# Side-chain replacements in a minibinder for an ASCH domain-containing protein

The target is an ASCH domain-containing protein from Catellatospora methionotrophica.

Target sequence: MHRMRLRPRWFDLLTTGHKTVEIRLHDERRAAVRLGDSITFSNTDTRQQTVAEVIGLRRFASFAAALDAIPTAAVAGPGADRATAEAELTATYSPADEAHHGVLAITMQVAAQMHPLS

Starting minibinder: MELNFPPYFITPKSPEARRKALEKAKDYFEEWEKVREEYPEYDESFLAADPEGNVYIVLRKGNSYLVLA

Predicted complex (target, then binder):
Amino acid sequence: MHRMRLRPRWFDLLTTGHKTVEIRLHDERRAAVRLGDSITFSNTDTRQQTVAEVIGLRRFASFAAALDAIPTAAVAGPGADRATAEAELTATYSPADEAHHGVLAITMQVAAQMHPLS
Amino acid sequence: MELNFPPYFITPKSPEARRKALEKAKDYFEEWEKVREEYPEYDESFLAADPEGNVYIVLRKGNSYLVLA
């Protein structure tokens, strides 16, 4: 059972389907995340929960490398600025932890919503 | 059939192929963990699945990809 918290803005982007990628340190807790697992996300303010299925895992050496490879809109929503998104991530995680653990990008599909069929 | 590249792990063509890919991904997870030690020069590593549910470990350095069986 994986549980993660998201601030309200990121939580809302996840539930609306704009945010499909979550980027975290590849620490011990994230190292347990496997393809096909479910993650329960909790809104830090409202405590609402959304369940997402892990459909992709990509490991990077740094947040910068992750944002080079992943569209910023997938992480932070339409119109998101790369530099702002990177600053928010690096403000959350120390450079020493980033260097020590590396970075995990989790591609997700919200289980409570049907994706548009192609 | 098509492998999405650079792939993330989805798009097997059937529920059976998806189940097969997820089961194989579990078998490859320990091997994928070792990739950082064996190939430290790569920018990215991930698991990918083809439409039939076969799983591959993929490494990227710039625009070049190395696929491990």
């Amino acid at each position: 059972m994986h549980r993660m918290r998201l601030r309200p803005r990121w939580f809302d982007l996840l539930t609306t389907g704009h945010k499909t990628v979550e980027i975290r340190l590849h620490d011990e807790r994230r190292a347990a995340v496997r393809l096909g697992d479910s993650i329960t996300f909790s809104n830090t303010d409202t405590r609402q929960q959304t369940v997402a299925e892990v459909i992709g895992l990509r490991r990077f050496a740094s947040f910068a490398a992750a944002l080079d490879a992943i569209p910023t809109a997938a992480v932070a929503g339409p119109g998101a600025d790369r530099a702002t998104a990177e600053a928010e991530l690096t403000a959350t995680y120390s450079p020493a932890d980033e260097a020590h653990h590396g970075v995990l990008a989790i591609t997700m599909q919200v289980a409570a919503q049907m994706h548009p069929l192609s | 059939m098509e492998l999405n590249f650079p792939p993330y792990f989805i798009t097997p063509k059937s529920p059976e192929a998806r189940r097969k890919a997820l089961e194989k991904a579990k078998d490859y997870f320990e091997e994928w963990e070792k990739v950082r030690e064996e190939y430290p020069e790569y920018d990215e590593s991930f698991l990918a699945a083809d439409p039939e549910g076969n799983v591959y470990i993929v490494l990227r350095k710039g625009n070049s990809y190395l696929v491990l069986a």

All structures and effects on binding described here come from a structure prediction model, so they are presumably reasonable guesses rather than measurements.

## R18V/E33I

The first candidate replaces two charged residues in the binder's first helix, Arg18 and Glu33, with branched hydrophobic ones. The starting design cannot be placed reliably on the target, so neither old residue has a known partner.

The candidate ranks worse. Its placement is also uncertain, which leaves no contacts to explain the result.

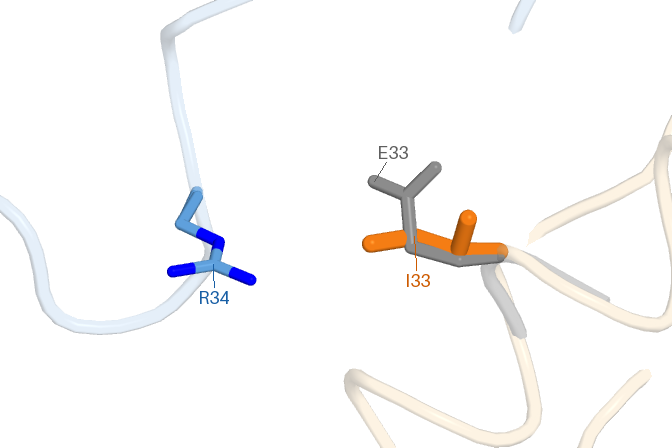
E33I near target Arg34, with the old binder overlaid on the new pose; in close-ups, old side chains are gray, new ones orange and target residues blue. Dashes in these pictures mark polar contacts in a single prediction; some don't hold up in repeat predictions, and the text doesn't count them.

## I10A/R18P

Binder loop residue Ile10 shrinks to alanine, and Arg18 becomes proline. Neither has an established contact.

Predicted binding is weaker, and the complex remains ill-defined. Proline cannot donate a backbone hydrogen bond and may disturb the helix, although that is only an inference.

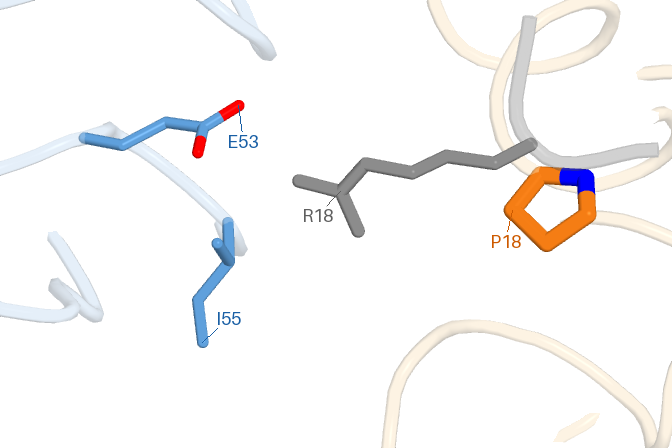
R18P with target Glu53 and Ile55.

## F9E/W32M

Two binder aromatics without assigned partners are replaced: Phe9 in the loop by glutamate, and Trp32 in the helix by methionine.

The result is a predicted loss, with no dependable binding geometry. Removing two rings may cost hydrophobic surface useful for folding or binding.

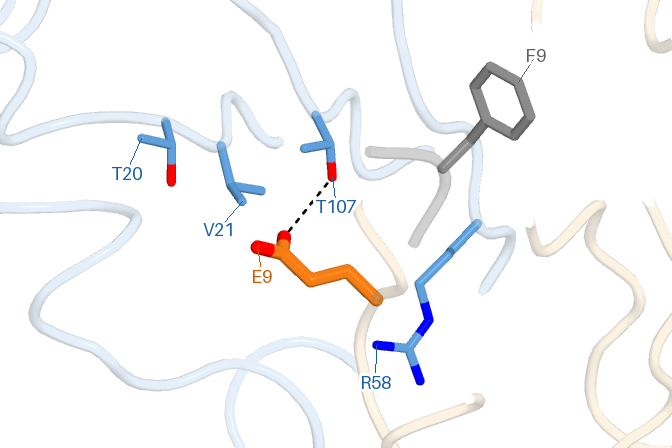
F9E with target Thr20, Val21, Arg58 and Thr107, the old binder overlaid on the new pose.

## F46L/R60D

Phe46 in the binder's first strand becomes the smaller leucine, while Arg60 in the second strand reverses its charge. What either originally touches is unknown.

This pair ranks worse. The model again fails to settle on a placement, so the cause stays open.

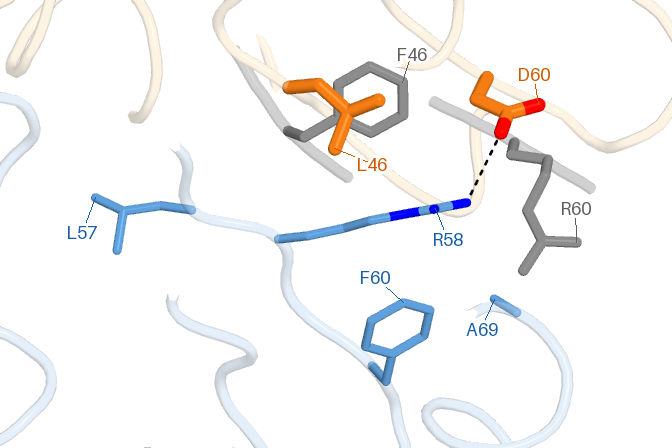
F46L/R60D with target Leu57, Arg58, Phe60 and Ala69.

## A25L/K26E

These replacements add bulk at Ala25 and reverse the charge of Lys26, helix neighbors in the binder with no defined target contacts.

Predicted binding weakens. With the interface still unresolved, neither the bulk nor the charge can be singled out.

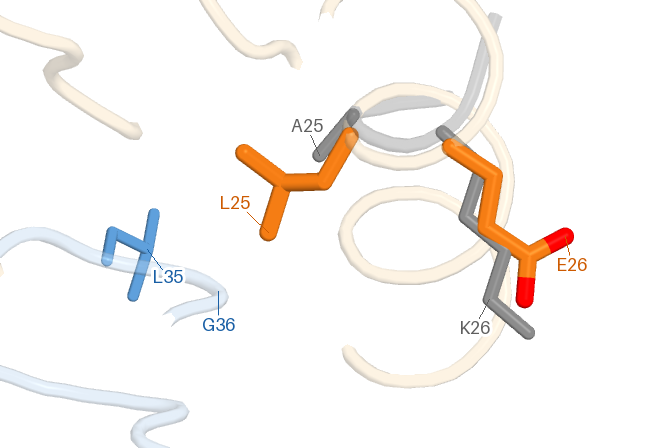
A25L/K26E with target Leu35 and Gly36, the old binder overlaid on the new pose.

## L22E/W32S

Leu22 and Trp32, hydrophobic residues of the binder's helix with no known partners, become glutamate and serine.

The candidate ranks below the starting design and has no trustworthy placement. Polar side chains here may leave the helix less able to pack.

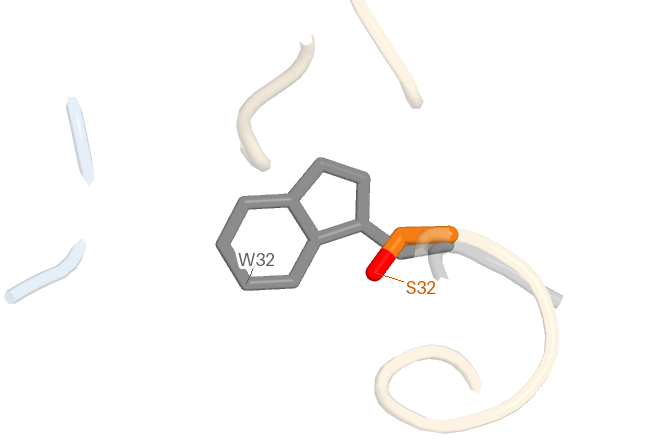
W32S, with the old binder overlaid on the new pose and no target residue close enough to draw.

## R36Y/S45E

The binder's helix gains an aromatic ring in place of Arg36, and its first strand gains a negative charge in place of Ser45. Neither old residue has an identifiable contact.

A predicted loss follows. The docking is too uncertain to show why.

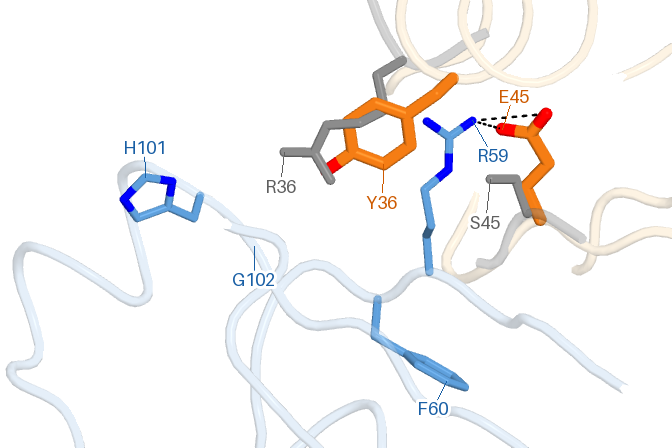
R36Y/S45E with target Arg59, Phe60, His101 and Gly102.

## F9N/I10V

In the binder's loop, Phe9 becomes polar asparagine and Ile10 shortens to valine. Their original partners are undetermined.

The ranking is about the same, and the starting sequence remains the working design. Since neither version docks convincingly, the tie says little about what this loop needs.

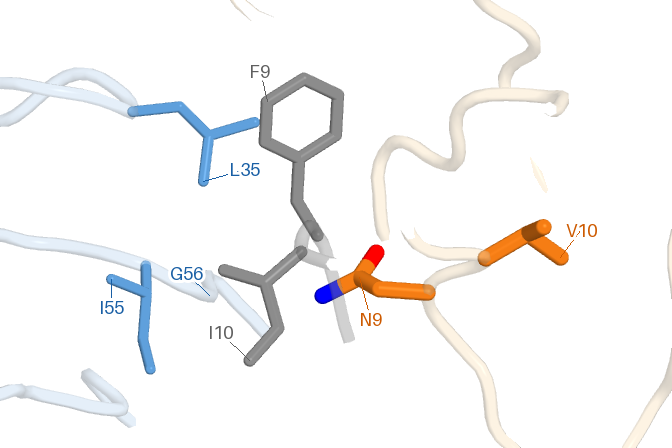
F9N/I10V with target Leu35, Ile55 and Gly56.

## F29M/E44N

Flexible methionine replaces Phe29 in the binder's helix, and neutral asparagine replaces Glu44 in its first strand. No contact can be assigned to either original residue.

The candidate ranks worse, and no clear interface emerges to account for it.

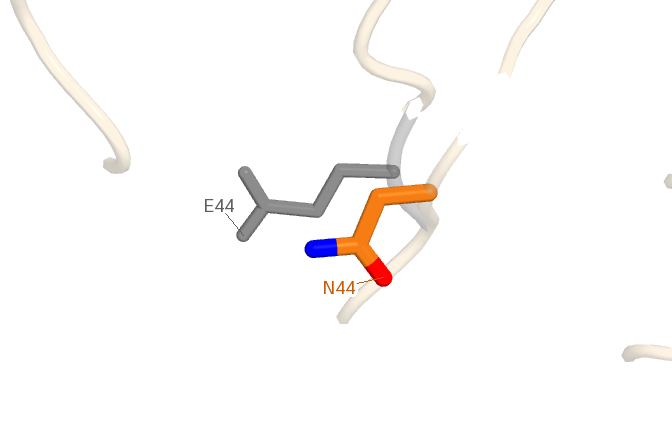
E44N, with the old binder overlaid on the new pose and no target residue close enough to draw.

## P7N/R36F

Pro7 in the binder's loop becomes asparagine, and Arg36 in its helix becomes phenylalanine. Neither has a known partner in the starting design.

Predicted binding is stronger, and this candidate becomes the working design. The model now places the binder with confidence. Phe36 rests against target Arg59, while Asn7 makes no consistent contact with the target.

A ring can lie along an arginine side chain, whereas another arginine might be repelled. Asn7 could also contribute by changing the loop's shape, so the credit belongs to the pair.

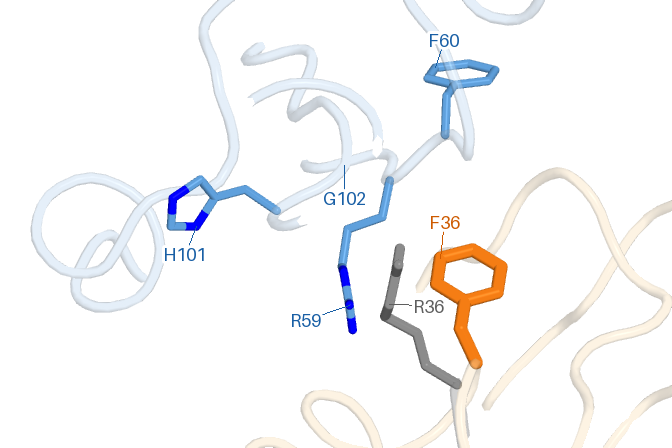
R36F with target Arg59, Phe60, His101 and Gly102.

## E33D/E44L

Binder Glu33, whose backbone hydrogen-bonds to target Arg59, shortens to aspartate. Binder Glu44, which forms a salt bridge with target Arg58 and lies against target Phe60, becomes leucine.

The predicted loss is large, and the binder no longer has a reliable position. Leucine cannot keep the salt bridge, which is a plausible cause, though Asp33 may also hurt by destabilizing the helix.

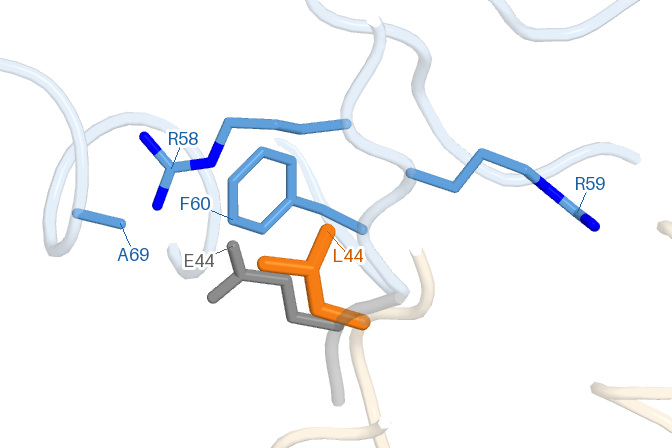
E44L with target Arg58, Arg59, Phe60 and Ala69, the candidate overlaid on the earlier design's pose.

## F9Y/F36I

Binder Phe9, in contact with target Leu35, gains a hydroxyl group. Binder Phe36, in contact with target Arg59, trades its ring for isoleucine.

This candidate ranks far worse, and its placement becomes uncertain. Isoleucine may cover the arginine less well than a flat ring does, or the hydroxyl may be unwelcome beside leucine. The two effects cannot be separated.

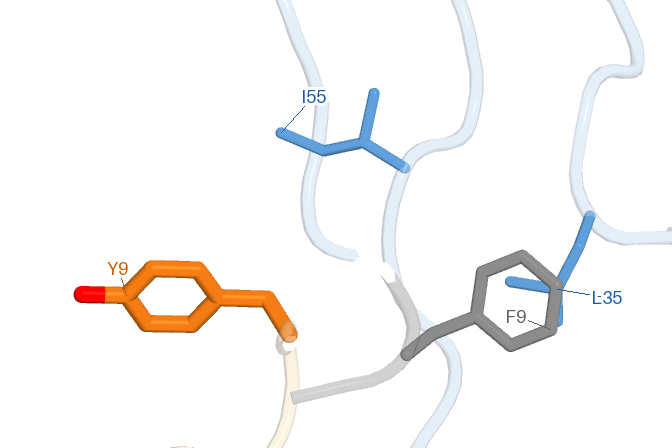
F9Y with target Leu35 and Ile55, the candidate overlaid on the earlier design's pose.

## W32Y/S45E

Binder Trp32 becomes tyrosine and Ser45 becomes glutamate. Trp32 lies against target Leu57 and Arg59 and hydrogen-bonds to Arg59 through its backbone. Ser45 shares a backbone-to-backbone hydrogen bond with that same arginine.

Predicted binding is weaker. Both hydrogen bonds survive, and Glu45 adds packing and a salt bridge with Arg59, but Tyr32 loses the tryptophan's packing. Elsewhere, binder Ile10 meets target Leu35, binder Lys26 meets target Arg34, and binder Phe29 shifts from Arg34 to Arg59.

The lost packing may outweigh these additions. A new salt bridge does not guarantee a predicted gain.

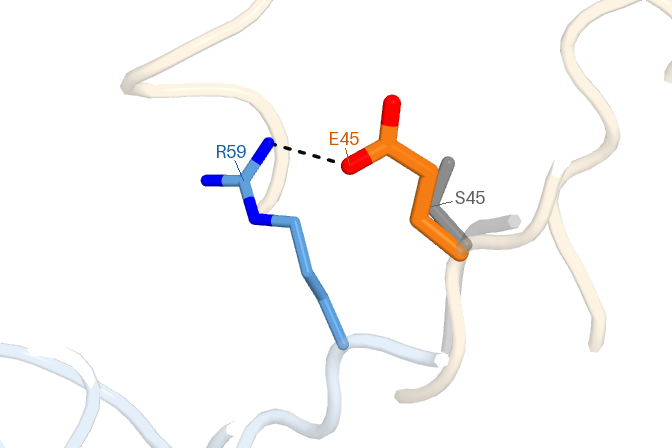
S45E with target Arg59.

## E33L/D43T

Two acidic binder residues become leucine and threonine. Both contact the target through their backbones: Glu33 hydrogen-bonds to Arg59, and Asp43, in the first strand, to the backbone of Ala61.

The ranking is essentially unchanged, so the working design stays. Both bonds persist, although binder Phe29 loses contact with target Leu57. The tolerance probably reflects how little these backbone bonds need the original side chains.

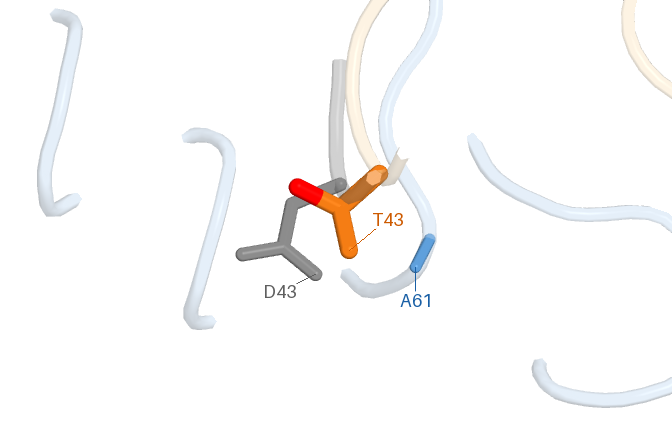
D43T with target Ala61.

## R18E/L47Y

Binder Arg18, which forms a salt bridge with target Glu53, becomes glutamate. Leu47 in the binder's first strand, which only grazes target Leu35 and Leu57, becomes tyrosine.

Predicted binding is much weaker, and the model loses confidence in the complex. Glu18 would turn an attraction into a repulsion, and Tyr47 may be too bulky or polar for the space beside the two leucines.

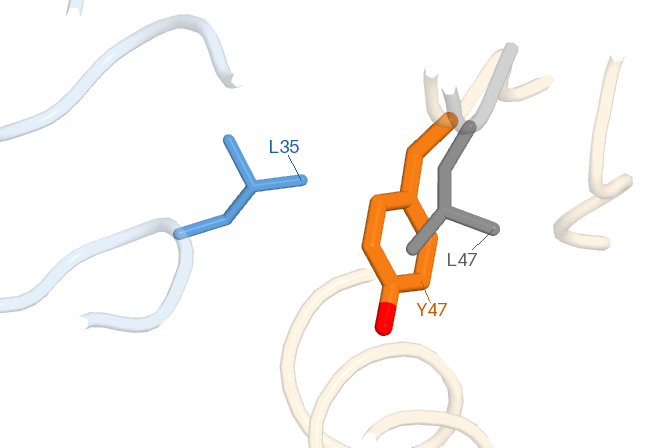
L47Y with target Leu35.

## F29Y/S45V

Binder Phe29, which lies against target Arg34 and Leu57, becomes tyrosine. Binder Ser45, bonded backbone to backbone with target Arg59, becomes valine.

The pair brings a predicted gain and is carried into the working design. Tyr29 stays against Arg34 and gives up Leu57, but adds a hydrogen bond to the backbone of target Leu35. Val45 keeps its backbone bond and also nestles against Arg59. Binder Glu33 picks up a hydrogen bond to target His26.

The tyrosine hydroxyl finds a partner, and valine both suits a strand and adds nonpolar contact. Either could explain the gain.

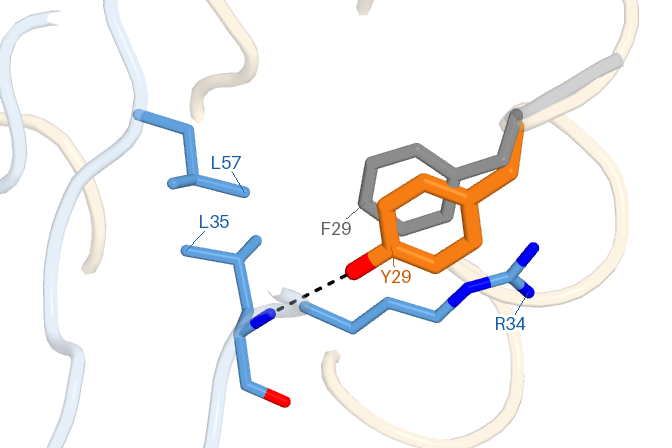
F29Y with target Arg34, Leu35 and Leu57.

## E33Q/F36E

Binder Glu33, hydrogen-bonded to target His26 and through its backbone to Arg59, becomes glutamine. Binder Phe36, now touching both Arg59 and Phe60 of the target, becomes glutamate.

The candidate ranks far worse, with no dependable placement. As with isoleucine earlier, removing the ring at position 36 accompanies a large predicted loss, even though glutamate could in principle pair with arginine. Gln33 may share the blame.

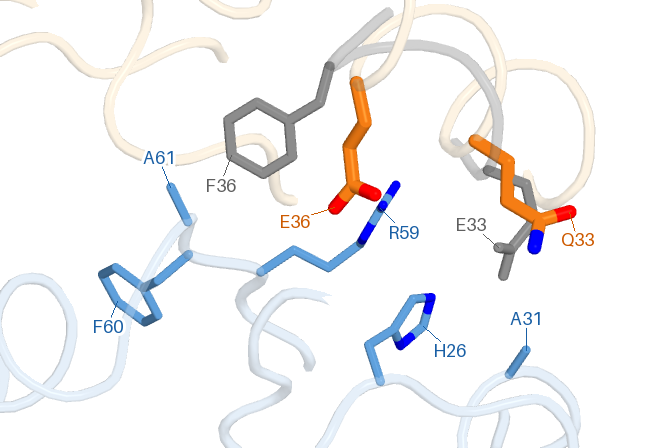
E33Q/F36E with target His26, Ala31, Arg59, Phe60 and Ala61, the candidate overlaid on the earlier design's pose.

## I10L/W32F

Binder Ile10, which just brushes target Ile55, becomes leucine. Binder Trp32 becomes phenylalanine; the tryptophan touches target Leu57, Arg59 and Leu104, and its backbone hydrogen-bonds to Arg59.

This candidate ranks better and becomes the working design. Leu10 fits against target Leu35 and Ile55 and forms a backbone-to-backbone hydrogen bond with Ile55. Phe32 loses Leu104 but, unlike the earlier tyrosine, keeps the other contacts. Binder Glu33 gains contact with target Ala31, while binder Leu22 loses target Gly36.

Leucine's different branching may let the loop sit closer, while phenylalanine preserves a nonpolar ring beside Leu57.

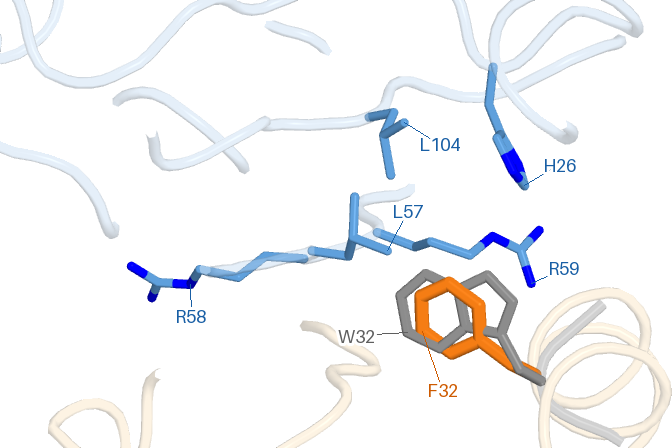
W32F with target His26, Leu57, Arg58, Arg59 and Leu104.

## The final design

The best design combines P7N/R36F, F29Y/S45V and I10L/W32F. It ranks far better than the start and has a confidently predicted interface.

Final sequence: MELNFPNYFLTPKSPEARRKALEKAKDYYEEFEKVFEEYPEYDEVFLAADPEGNVYIVLRKGNSYLVLA

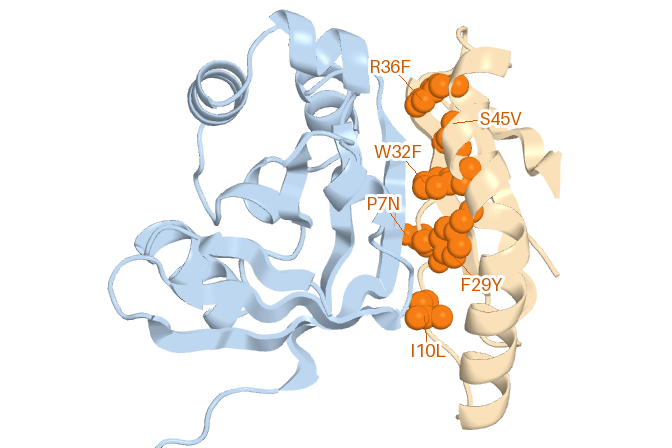
The whole final complex, with the target pale blue, the binder pale orange and side chains that differ from the start as orange spheres.

## What the predictions favor

The predictions favor a binder that pairs its backbone with the target strand running from Ile55 to Arg59. Binder Leu10 bonds to Ile55, Leu47 to Leu57 and Val45 to Arg59.

Around target Arg59, they favor nonpolar cover: phenylalanine at binder positions 32 and 36, and valine at 45. Hydrophobic side chains also suit target Leu35, met by binder Leu10, Leu22 and Leu47. Binder Phe9 lies against target Ile55 and Thr107, and binder Phe46 against target Arg58.

Polar groups are favored where they have a specific partner. Binder Arg18 pairs with target Glu53 and the backbone of Gly36, binder Glu44 with target Arg58, and the hydroxyl of binder Tyr29 with the backbone of target Leu35. Binder Glu33 reaches target His26, though leucine was tolerated at position 33 earlier. Binder Arg60 remains near the like-charged target Arg58, but its only replacement, made before the interface was defined, brought no predicted gain.

The predictions argue against removing the charges at binder positions 18 and 44, losing the ring at 36, putting glutamate at 45, or placing tyrosine at 9, 32 or 47. Every replacement was made as part of a pair, so these preferences for individual positions remain inferences.